Substitutions in a minibinder against an annelid hemerythrin-like protein

The surface covered by the binder spanned helices and loops of an annelid hemerythrin-like domain-containing protein, where aromatic side chains lay among lysines and acidic residues. The 67-residue minibinder met it mainly with its first and third helices. All structures were modeled rather than measured, so every effect on binding is a prediction.

Target sequence: MGFDIPEPYCWDESFATFYKQIDDEHKGLFQGIFKCAGARSDAGALASLLSVVETHFKNEEKTMEEKNYSDLANHRTIHAKFVADLKALKTPLNDQNVNFAKEWLVNHIKGTDFKYKGKLD

Starting binder: DPHYELLRRLTKFLRSLSESQFVALFIAMRAIYEDVKRRGIDSPEARMIARFWQIFLEVAANEGYHV

The predicted pose of the binder on its target:
Amino acid sequence: MGFDIPEPYCWDESFATFYKQIDDEHKGLFQGIFKCAGARSDAGALASLLSVVETHFKNEEKTMEEKNYSDLANHRTIHAKFVADLKALKTPLNDQNVNFAKEWLVNHIKGTDFKYKGKLD
Amino acid sequence: DPHYELLRRLTKFLRSLSESQFVALFIAMRAIYEDVKRRGIDSPEARMIARFWQIFLEVAANEGYHV
């Protein structure tokens, strides 16, 4: 299926890319999703999550561009789709919305981001 | 994590190797890990060996190497 979803939903060392800025920003994404999951009617929490996600994707893509990472274009496409999916969400968030966000982040980090480990130096 | 930079450098190093170079080190690291595991040692050193072993497994998977 996918990678194991941590419970409680929180970044742990198994998600480390070993790039400090990226890992710090990933922690923020976990926190943003956790807050939305705990306050499903809070439109401010959802808006904050979207902002943190967009900022992170810009920073990550900039690093990939600066380091000439070979799969940057695919990463941009994957990122753009998730941003569009988040923008389509409306509060109150249902179970499907919350599970979607939780699963996406875990699978994206371990399934897609991990491919750049050792390549953004 | 106090070993963060070391693990990053290890990952970078392993991904810079040719397949044959990587496989040679992989075989050596597997032997070390399996020996430590067999002896049942639970020490900081044994835990670091296990962390190194996880990096080797991850690199092999990311590169698509047969090991």
């Amino acid at each position: 299926m996918g990678f194991d979803i941590p419970e409680p939903y929180c970044w742990d060392e198994s998600f480390a890319t070993f790039y400090k800025q990226i890992d710090d920003e990933h922690k923020g994404l976990f926190q943003g999703i956790f807050k939305c999951a705990g306050a499903r009617s809070d439109a401010g929490a959802l808006a904050s999550l979207l902002s943190v996600v967009e900022t992170h994707f810009k920073n990550e893509e900039k690093t990939m561009e600066e380091k000439n990472y070979s799969d940057l274009a695919n990463h941009r496409t994957i990122h753009a789709k998730f941003v569009a999916d988040l923008k389509a969400l409306k509060t109150p968030l249902n179970d499907q919305n919350v599970n979607f966000a939780k699963e996406w982040l875990v699978n994206h980090i371990k399934g897609t981001d991990f491919k750049y480990k050792g390549k953004l130096d | 994590d106090p070993h963060y930079e070391l693990l990053r450098r290890l990952t970078k190093f392993l991904r810079s190797l040719s397949e044959s170079q990587f496989v040679a080190l992989f075989i050596a690291m597997r032997a070390i890990y399996e020996d430590v595991k067999r002896r049942g040692i639970d020490s900081p050193e044994a835990r670091m060996i296990a962390r190194f072993w996880q990096i080797f497994l991850e690199v092999a998977a990311n590169e698509g190497y047969h090991v």

Each variant was made from the best binder so far, the incumbent, and compared with it.

The first variant had arginine in place of both Gln54 and Ala61, third-helix residues without steady target contacts. Following these substitutions, the complex was predicted to be more stable, and both were kept. Arg61 lay against target Phe3 while Arg54 remained free, suggesting that longer reach at 61 helped.

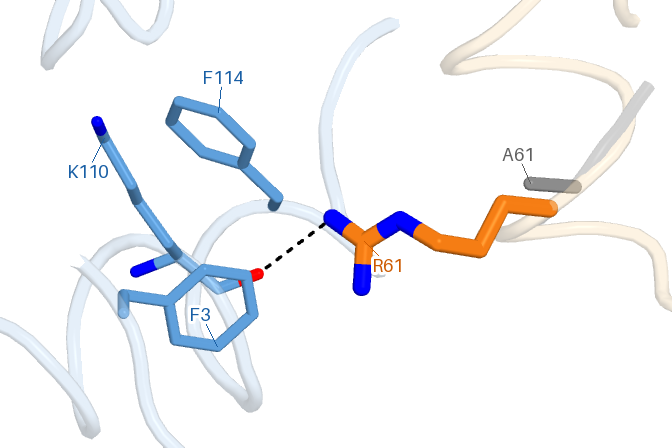
Arginine (orange) in place of Ala61 (gray), with target Phe3, Lys110 and Phe114 (blue). In every panel, a dashed line is a polar contact in that particular model; the text goes by what most predictions agree on, which may be fewer bonds.

Next came threonine in place of Ile55, which touched target Phe18, and isoleucine in place of Asn62, which touched target Phe114 and Lys115 and hydrogen-bonded to the former's backbone. Predicted recognition was about equal to that of the incumbent, which stayed. Thr55 lost contact and Ile62 touched only Phe114, but new contacts from binder Arg8 may have compensated.

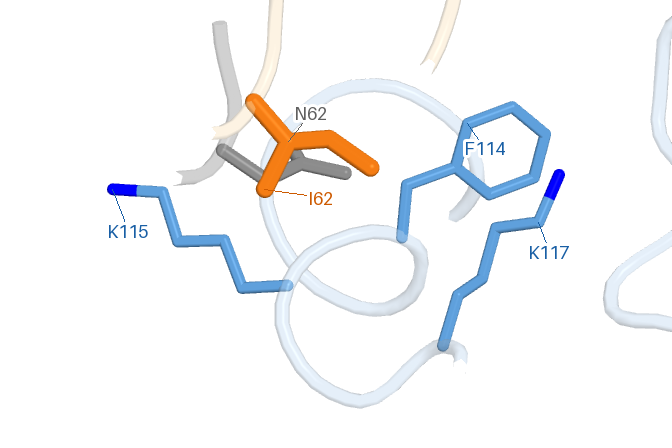
Isoleucine in place of Asn62, with target Phe114, Lys115 and Lys117.

Isoleucine in place of Asn62 was then paired with lysine in place of Leu57, which had no steady partner. Where these substitutions were made, predicted affinity fell sharply. No reliable bound arrangement emerged, leaving no contacts to explain why.

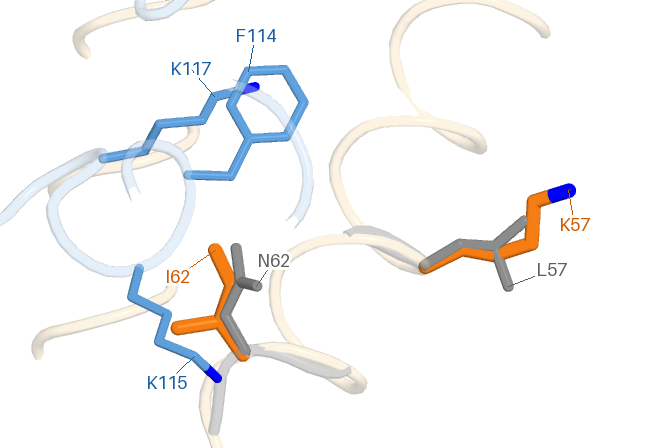
Isoleucine and lysine in place of Asn62 and Leu57, overlaid on the earlier complex with target Phe114 and Lys115.

Aspartate in place of Glu58, which formed a salt bridge with target Lys117, accompanied leucine in place of Asn62, beside target Phe114 and Lys115. The pair made for a better predicted binder and was carried forward. Asp58 kept the bridge and also touched Phe114, while Leu62 retained the packing without the backbone hydrogen bond. Fuller coverage of that aromatic ring may have helped.

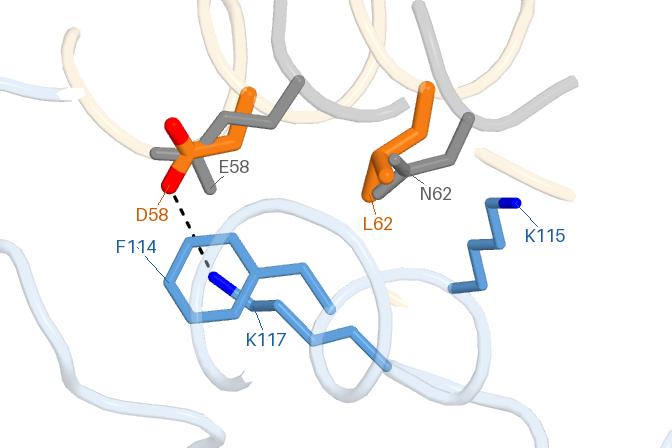
Leucine and aspartate in place of Asn62 and Glu58, with target Phe114, Lys115 and Lys117.

In the first helix, arginine went in place of Lys12, which touched target Gly118, and proline in place of Arg15, which hydrogen-bonded to the backbone of target Lys115 and Lys117. This variant was dropped, with far worse predicted binding. Arg12 gained a salt bridge to target Asp121, but Pro15 made no steady contact. Proline cannot donate hydrogen bonds and may also have distorted the helix.

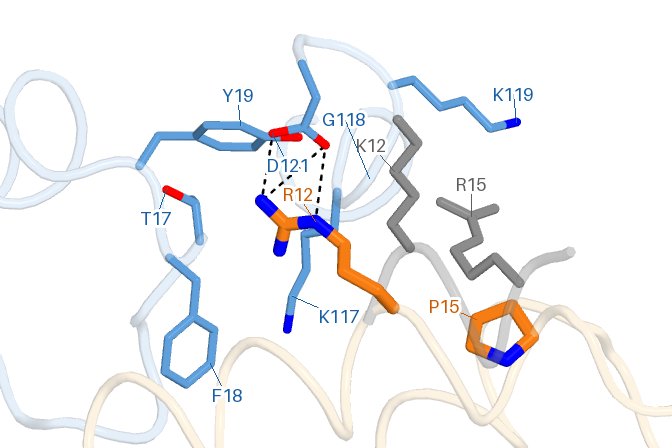
Arginine and proline in place of Lys12 and Arg15, with target Tyr19, Lys117, Gly118 and Asp121.

Tryptophan was tried in place of Tyr4, which touched target Phe18 and Lys20 and hydrogen-bonded to target Asp23, with leucine in place of Arg54, by then against target Ser14. Swapping these in left a weaker predicted binder. Leu54 still touched Ser14, and Trp4 bonded to the Phe18 backbone instead of Asp23. Losing the tyrosine hydroxyl was one plausible cost.

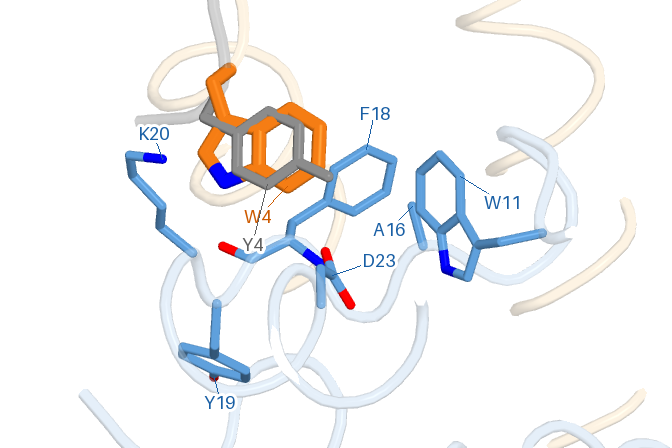
Tryptophan in place of Tyr4, with target Phe18, Lys20 and Asp23.

Valine in place of the backbone-binding Arg15 came with tyrosine in place of Ile55, beside target Phe18. Following these substitutions, the modeled complex was far less stable. The binder could not be placed with confidence; lost hydrogen bonds at 15 or added bulk at 55 could have been responsible.

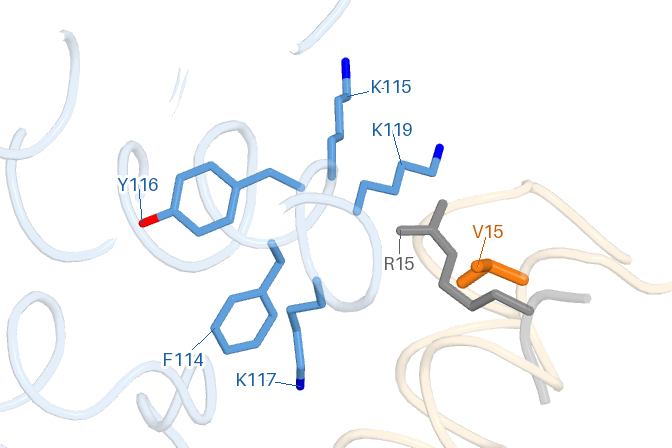
Valine in place of Arg15, with target Lys115, Lys117 and Lys119.

Arg15 also lay near the like charge of target Lys119. With aspartate in its place, and leucine in place of Arg54 beside target Ser14, predicted recognition was far poorer than the incumbent's. No dependable complex was obtained. Aspartate might complement lysine, but presumably could not replace arginine's bonds to backbone carbonyls.

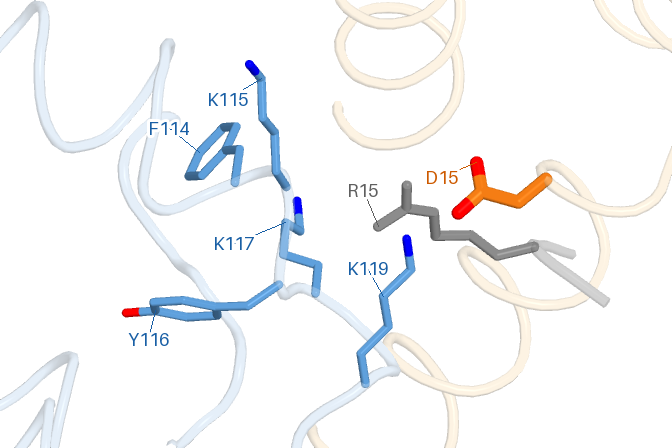
Aspartate in place of Arg15, with target Lys115, Lys117 and Lys119.

Binder Arg8 lay against target Phe18 and Tyr19, bonded to the former's backbone and paired with target Asp121, while binder Arg51 paired with target Glu13. With isoleucine in place of Arg8 and histidine in place of Arg51, predicted affinity dropped steeply. The binding geometry became uncertain, plausibly because the salt bridges were removed.

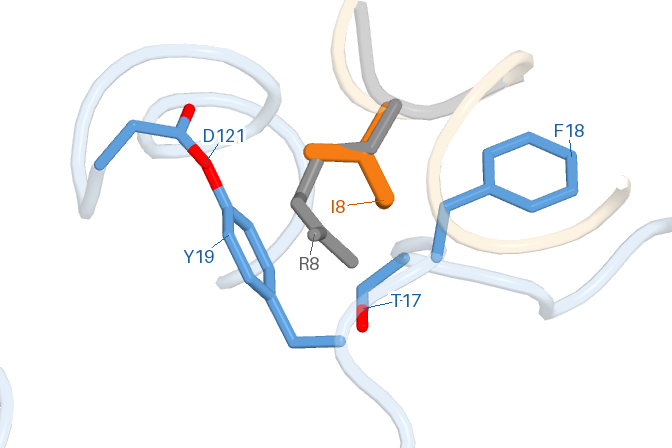
Isoleucine in place of Arg8, overlaid on the earlier complex with target Phe18, Tyr19 and Asp121.

Aspartate in place of Arg54 and valine in place of Ile55 altered the residues touching target Ser14 and Phe18. They made for a worse predicted binder. Asp54 had no steady partner, Val55 only grazed Phe18, and binder residues 51, 58 and 61 lost packing. Repulsion between Asp54 and target Glu13 may have loosened the third helix.

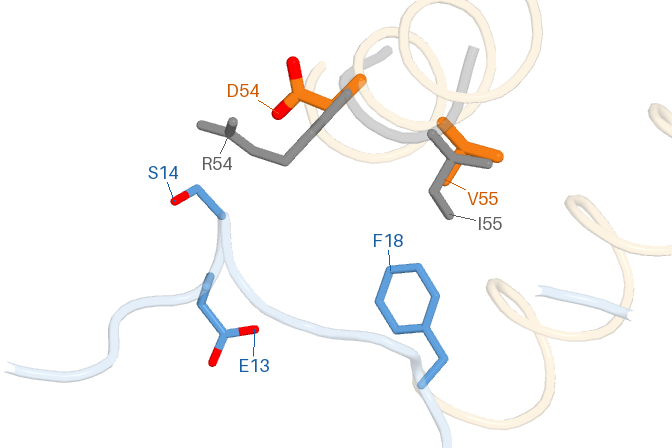
Valine and aspartate in place of Ile55 and Arg54, with target Glu13, Ser14 and Phe18.

Threonine in place of Arg54, beside target Ser14, was combined with tryptophan in place of Asp58, the partner of target Phe114 and Lys117. The variant brought no clear predicted gain or loss and was not adopted. Thr54 lost contact, while Trp58 rested against target Phe3, Lys110 and Phe114, perhaps offsetting the lost salt bridge with broader packing.

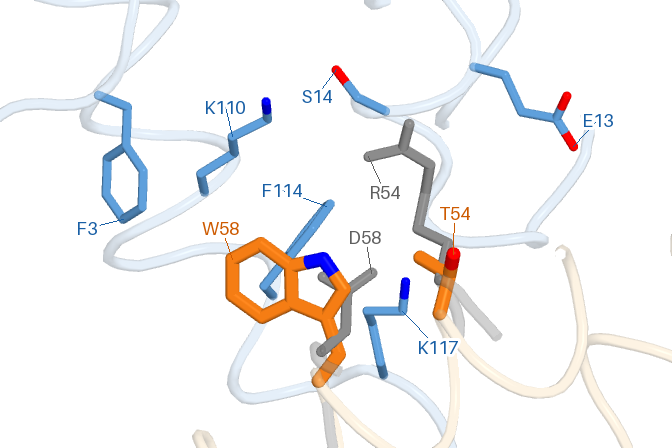
Tryptophan and threonine in place of Asp58 and Arg54, with target Phe3, Ser14, Lys110 and Phe114.

Isoleucine in place of Arg15 and proline in place of Asp58 changed residues that both engaged target Lys117. Swapping them in left a much weaker predicted binder, with no well-defined position on the target. Neither side chain could make the former polar contacts, and proline may have disrupted the third helix.

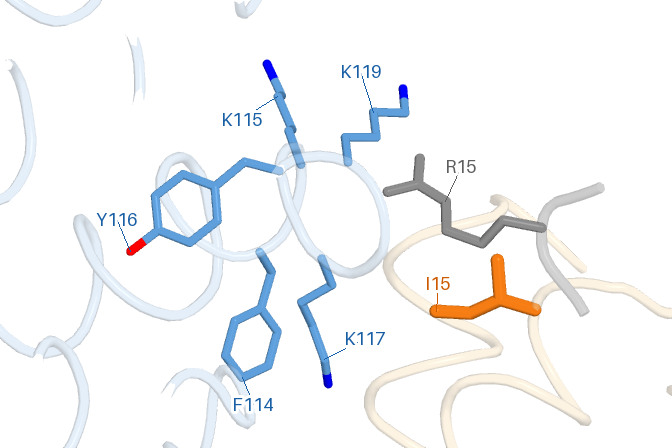
Isoleucine in place of Arg15, with target Lys115, Lys117 and Lys119.

Leucine went in place of Ile55, beside target Phe18, and glutamine in place of Leu62, against target Phe114 and Lys115. The resulting complex was predicted to be far less stable. Leu55 lost its contact, Gln62 kept the same neighbors, and binder Arg61 lost a hydrogen bond to the backbone of target Lys110. Polarity at 62 may have contributed, though the contacts did not explain so large a loss.

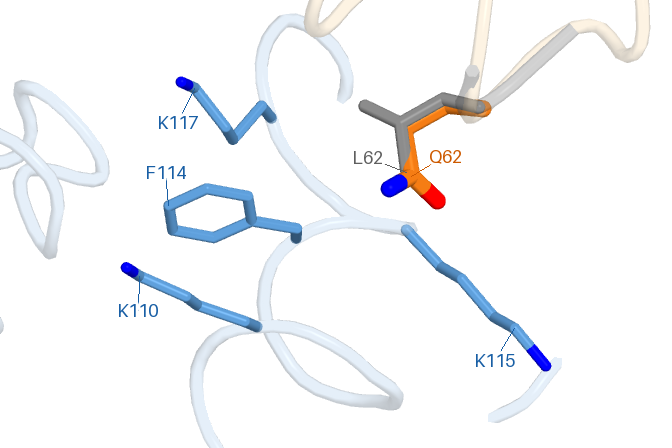
Glutamine in place of Leu62, with target Lys110, Phe114 and Lys115.

Arginine in place of Ala28, in the second helix, and lysine in place of Leu57 involved no steady target contacts. In this variant predicted recognition improved, and it became the incumbent. Neither new residue engaged the target, so the contacts offered no explanation. Lys57 had fared very differently in its earlier pairing.

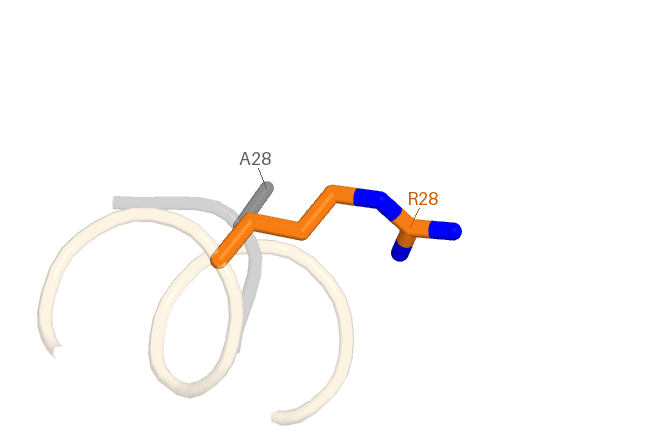
Arginine in place of Ala28, with no target residue near enough to show.

Aspartate was put in place of both Arg61, which contacted target Phe3 and Lys110, and Leu62, against target Phe114 and Lys115. With these substitutions, computed affinity fell greatly. No convincing docked structure remained; short, charged carboxylates probably suited this aromatic patch poorly.

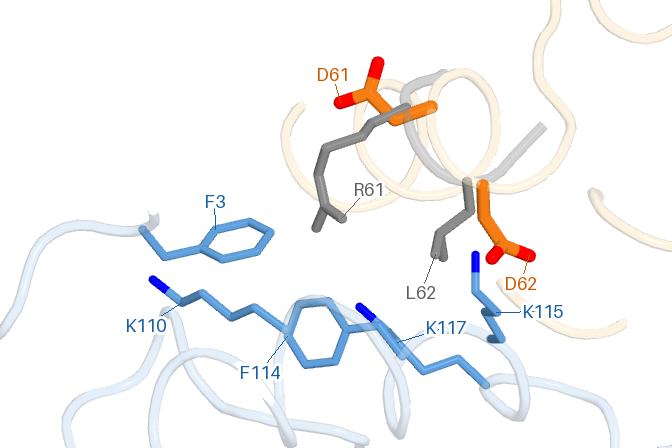
Aspartate in place of Leu62 and Arg61, with target Phe3, Lys110 and Phe114.

Threonine in place of Ile55, beside target Phe18, was next joined by isoleucine in place of Leu62, beside target Phe114 and Lys115. This made for a better predicted binder, and both were retained. Ile62 kept the same partners and Thr55 only brushed Phe18, while binder Asp1 left the like charge of target Glu13 for target Lys20, and binder Tyr4 reached target Tyr19. The gain may have reflected this wider adjustment.

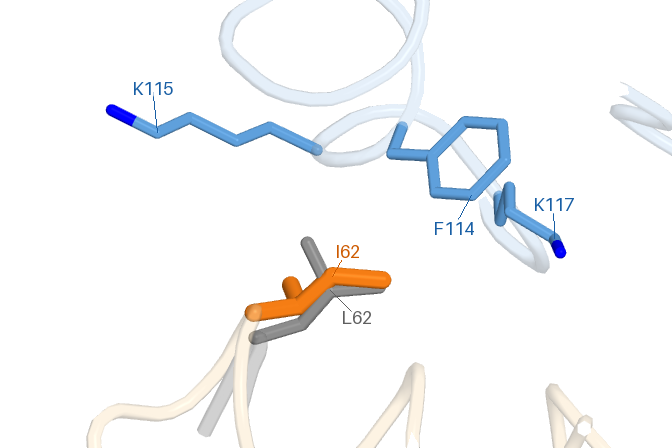
Isoleucine in place of Leu62, with target Phe114, Lys115 and Lys117.

Threonine in place of Asp1, the loop residue touching target Lys20, came with phenylalanine in place of Leu7, against target Phe18. The variant was discarded for worse predicted binding. Phe7 kept its contact, but Thr1 disengaged and binder Arg54 lost a salt bridge with target Glu13, suggesting weaker charge pairing.

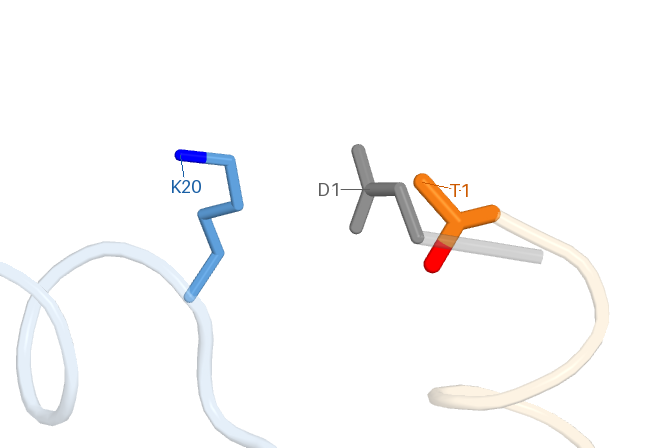
Threonine in place of Asp1, with target Lys20.

Proline was introduced in place of both Asp1, beside target Lys20, and Arg15, bonded to the target backbone. The swap left the binder far weaker in the predictions. Its placement was unresolved, consistent again with a need for the hydrogen bonds of Arg15.

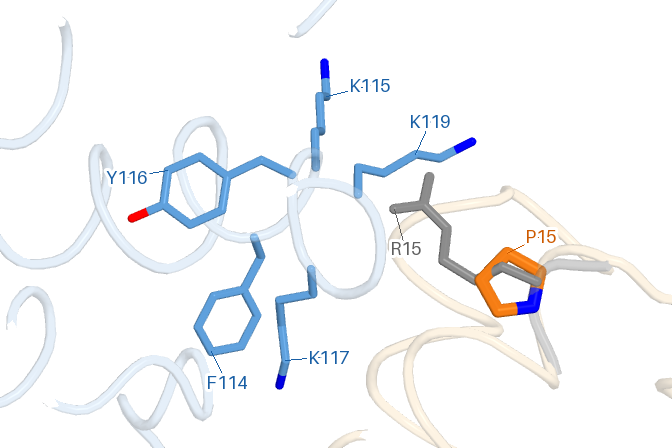
Proline in place of Arg15, overlaid on the earlier complex with target Lys115 and Lys117.

Valine in place of Arg8, the partner of target Phe18, Tyr19 and Asp121, accompanied leucine in place of Ile62, against target Phe114 and Lys115. Following these substitutions, the modeled complex was much less stable. Both residues kept their neighbors, but Val8 made neither the salt bridge nor the backbone hydrogen bond. Since Leu62 had served in earlier incumbents, losing Arg8 was probably the larger cost.

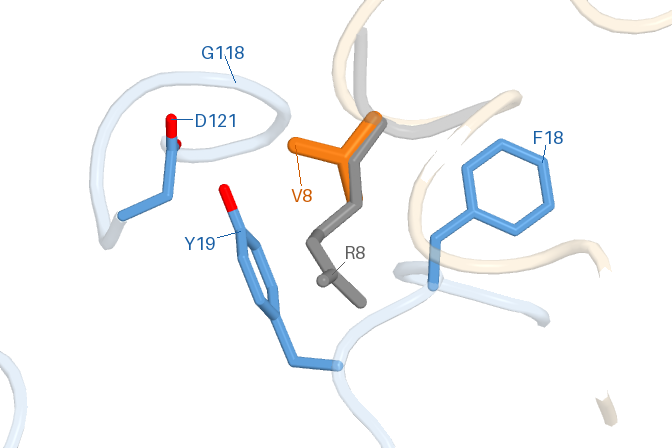
Valine in place of Arg8, with target Phe18, Tyr19 and Asp121.

The best design carried Arg28, Arg54, Thr55, Lys57, Asp58, Arg61 and Ile62. It was predicted to bind far better than the starting binder, through a confidently modeled interface.

Final binder: DPHYELLRRLTKFLRSLSESQFVALFIRMRAIYEDVKRRGIDSPEARMIARFWRTFKDVARIEGYHV

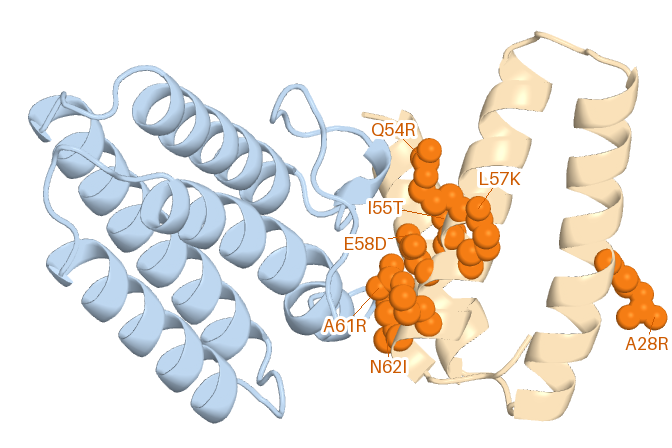
The final complex, with the target pale blue, the binder pale orange and substituted side chains as orange spheres.

On the binder's first helix, the predictions favored long side chains able to donate hydrogen bonds: Tyr4 to target Asp23, Arg8 to target Asp121 and the Phe18 backbone, and Arg15 to the backbone of target Lys115 and Lys117. On the third helix, they favored arginines at 51 and 54 near target Glu13, aspartate at 58 (with tryptophan tolerated), arginine at 61 against target Phe3, and an aliphatic residue at 62 against target Phe114. Close packing at 55 appeared dispensable.

The predictions disfavored replacing Arg8 or Arg15, putting proline in the contacting helices, and placing acidic residues at 54, 61 or 62. Because substitutions came in pairs, these preferences for single positions remained inferences.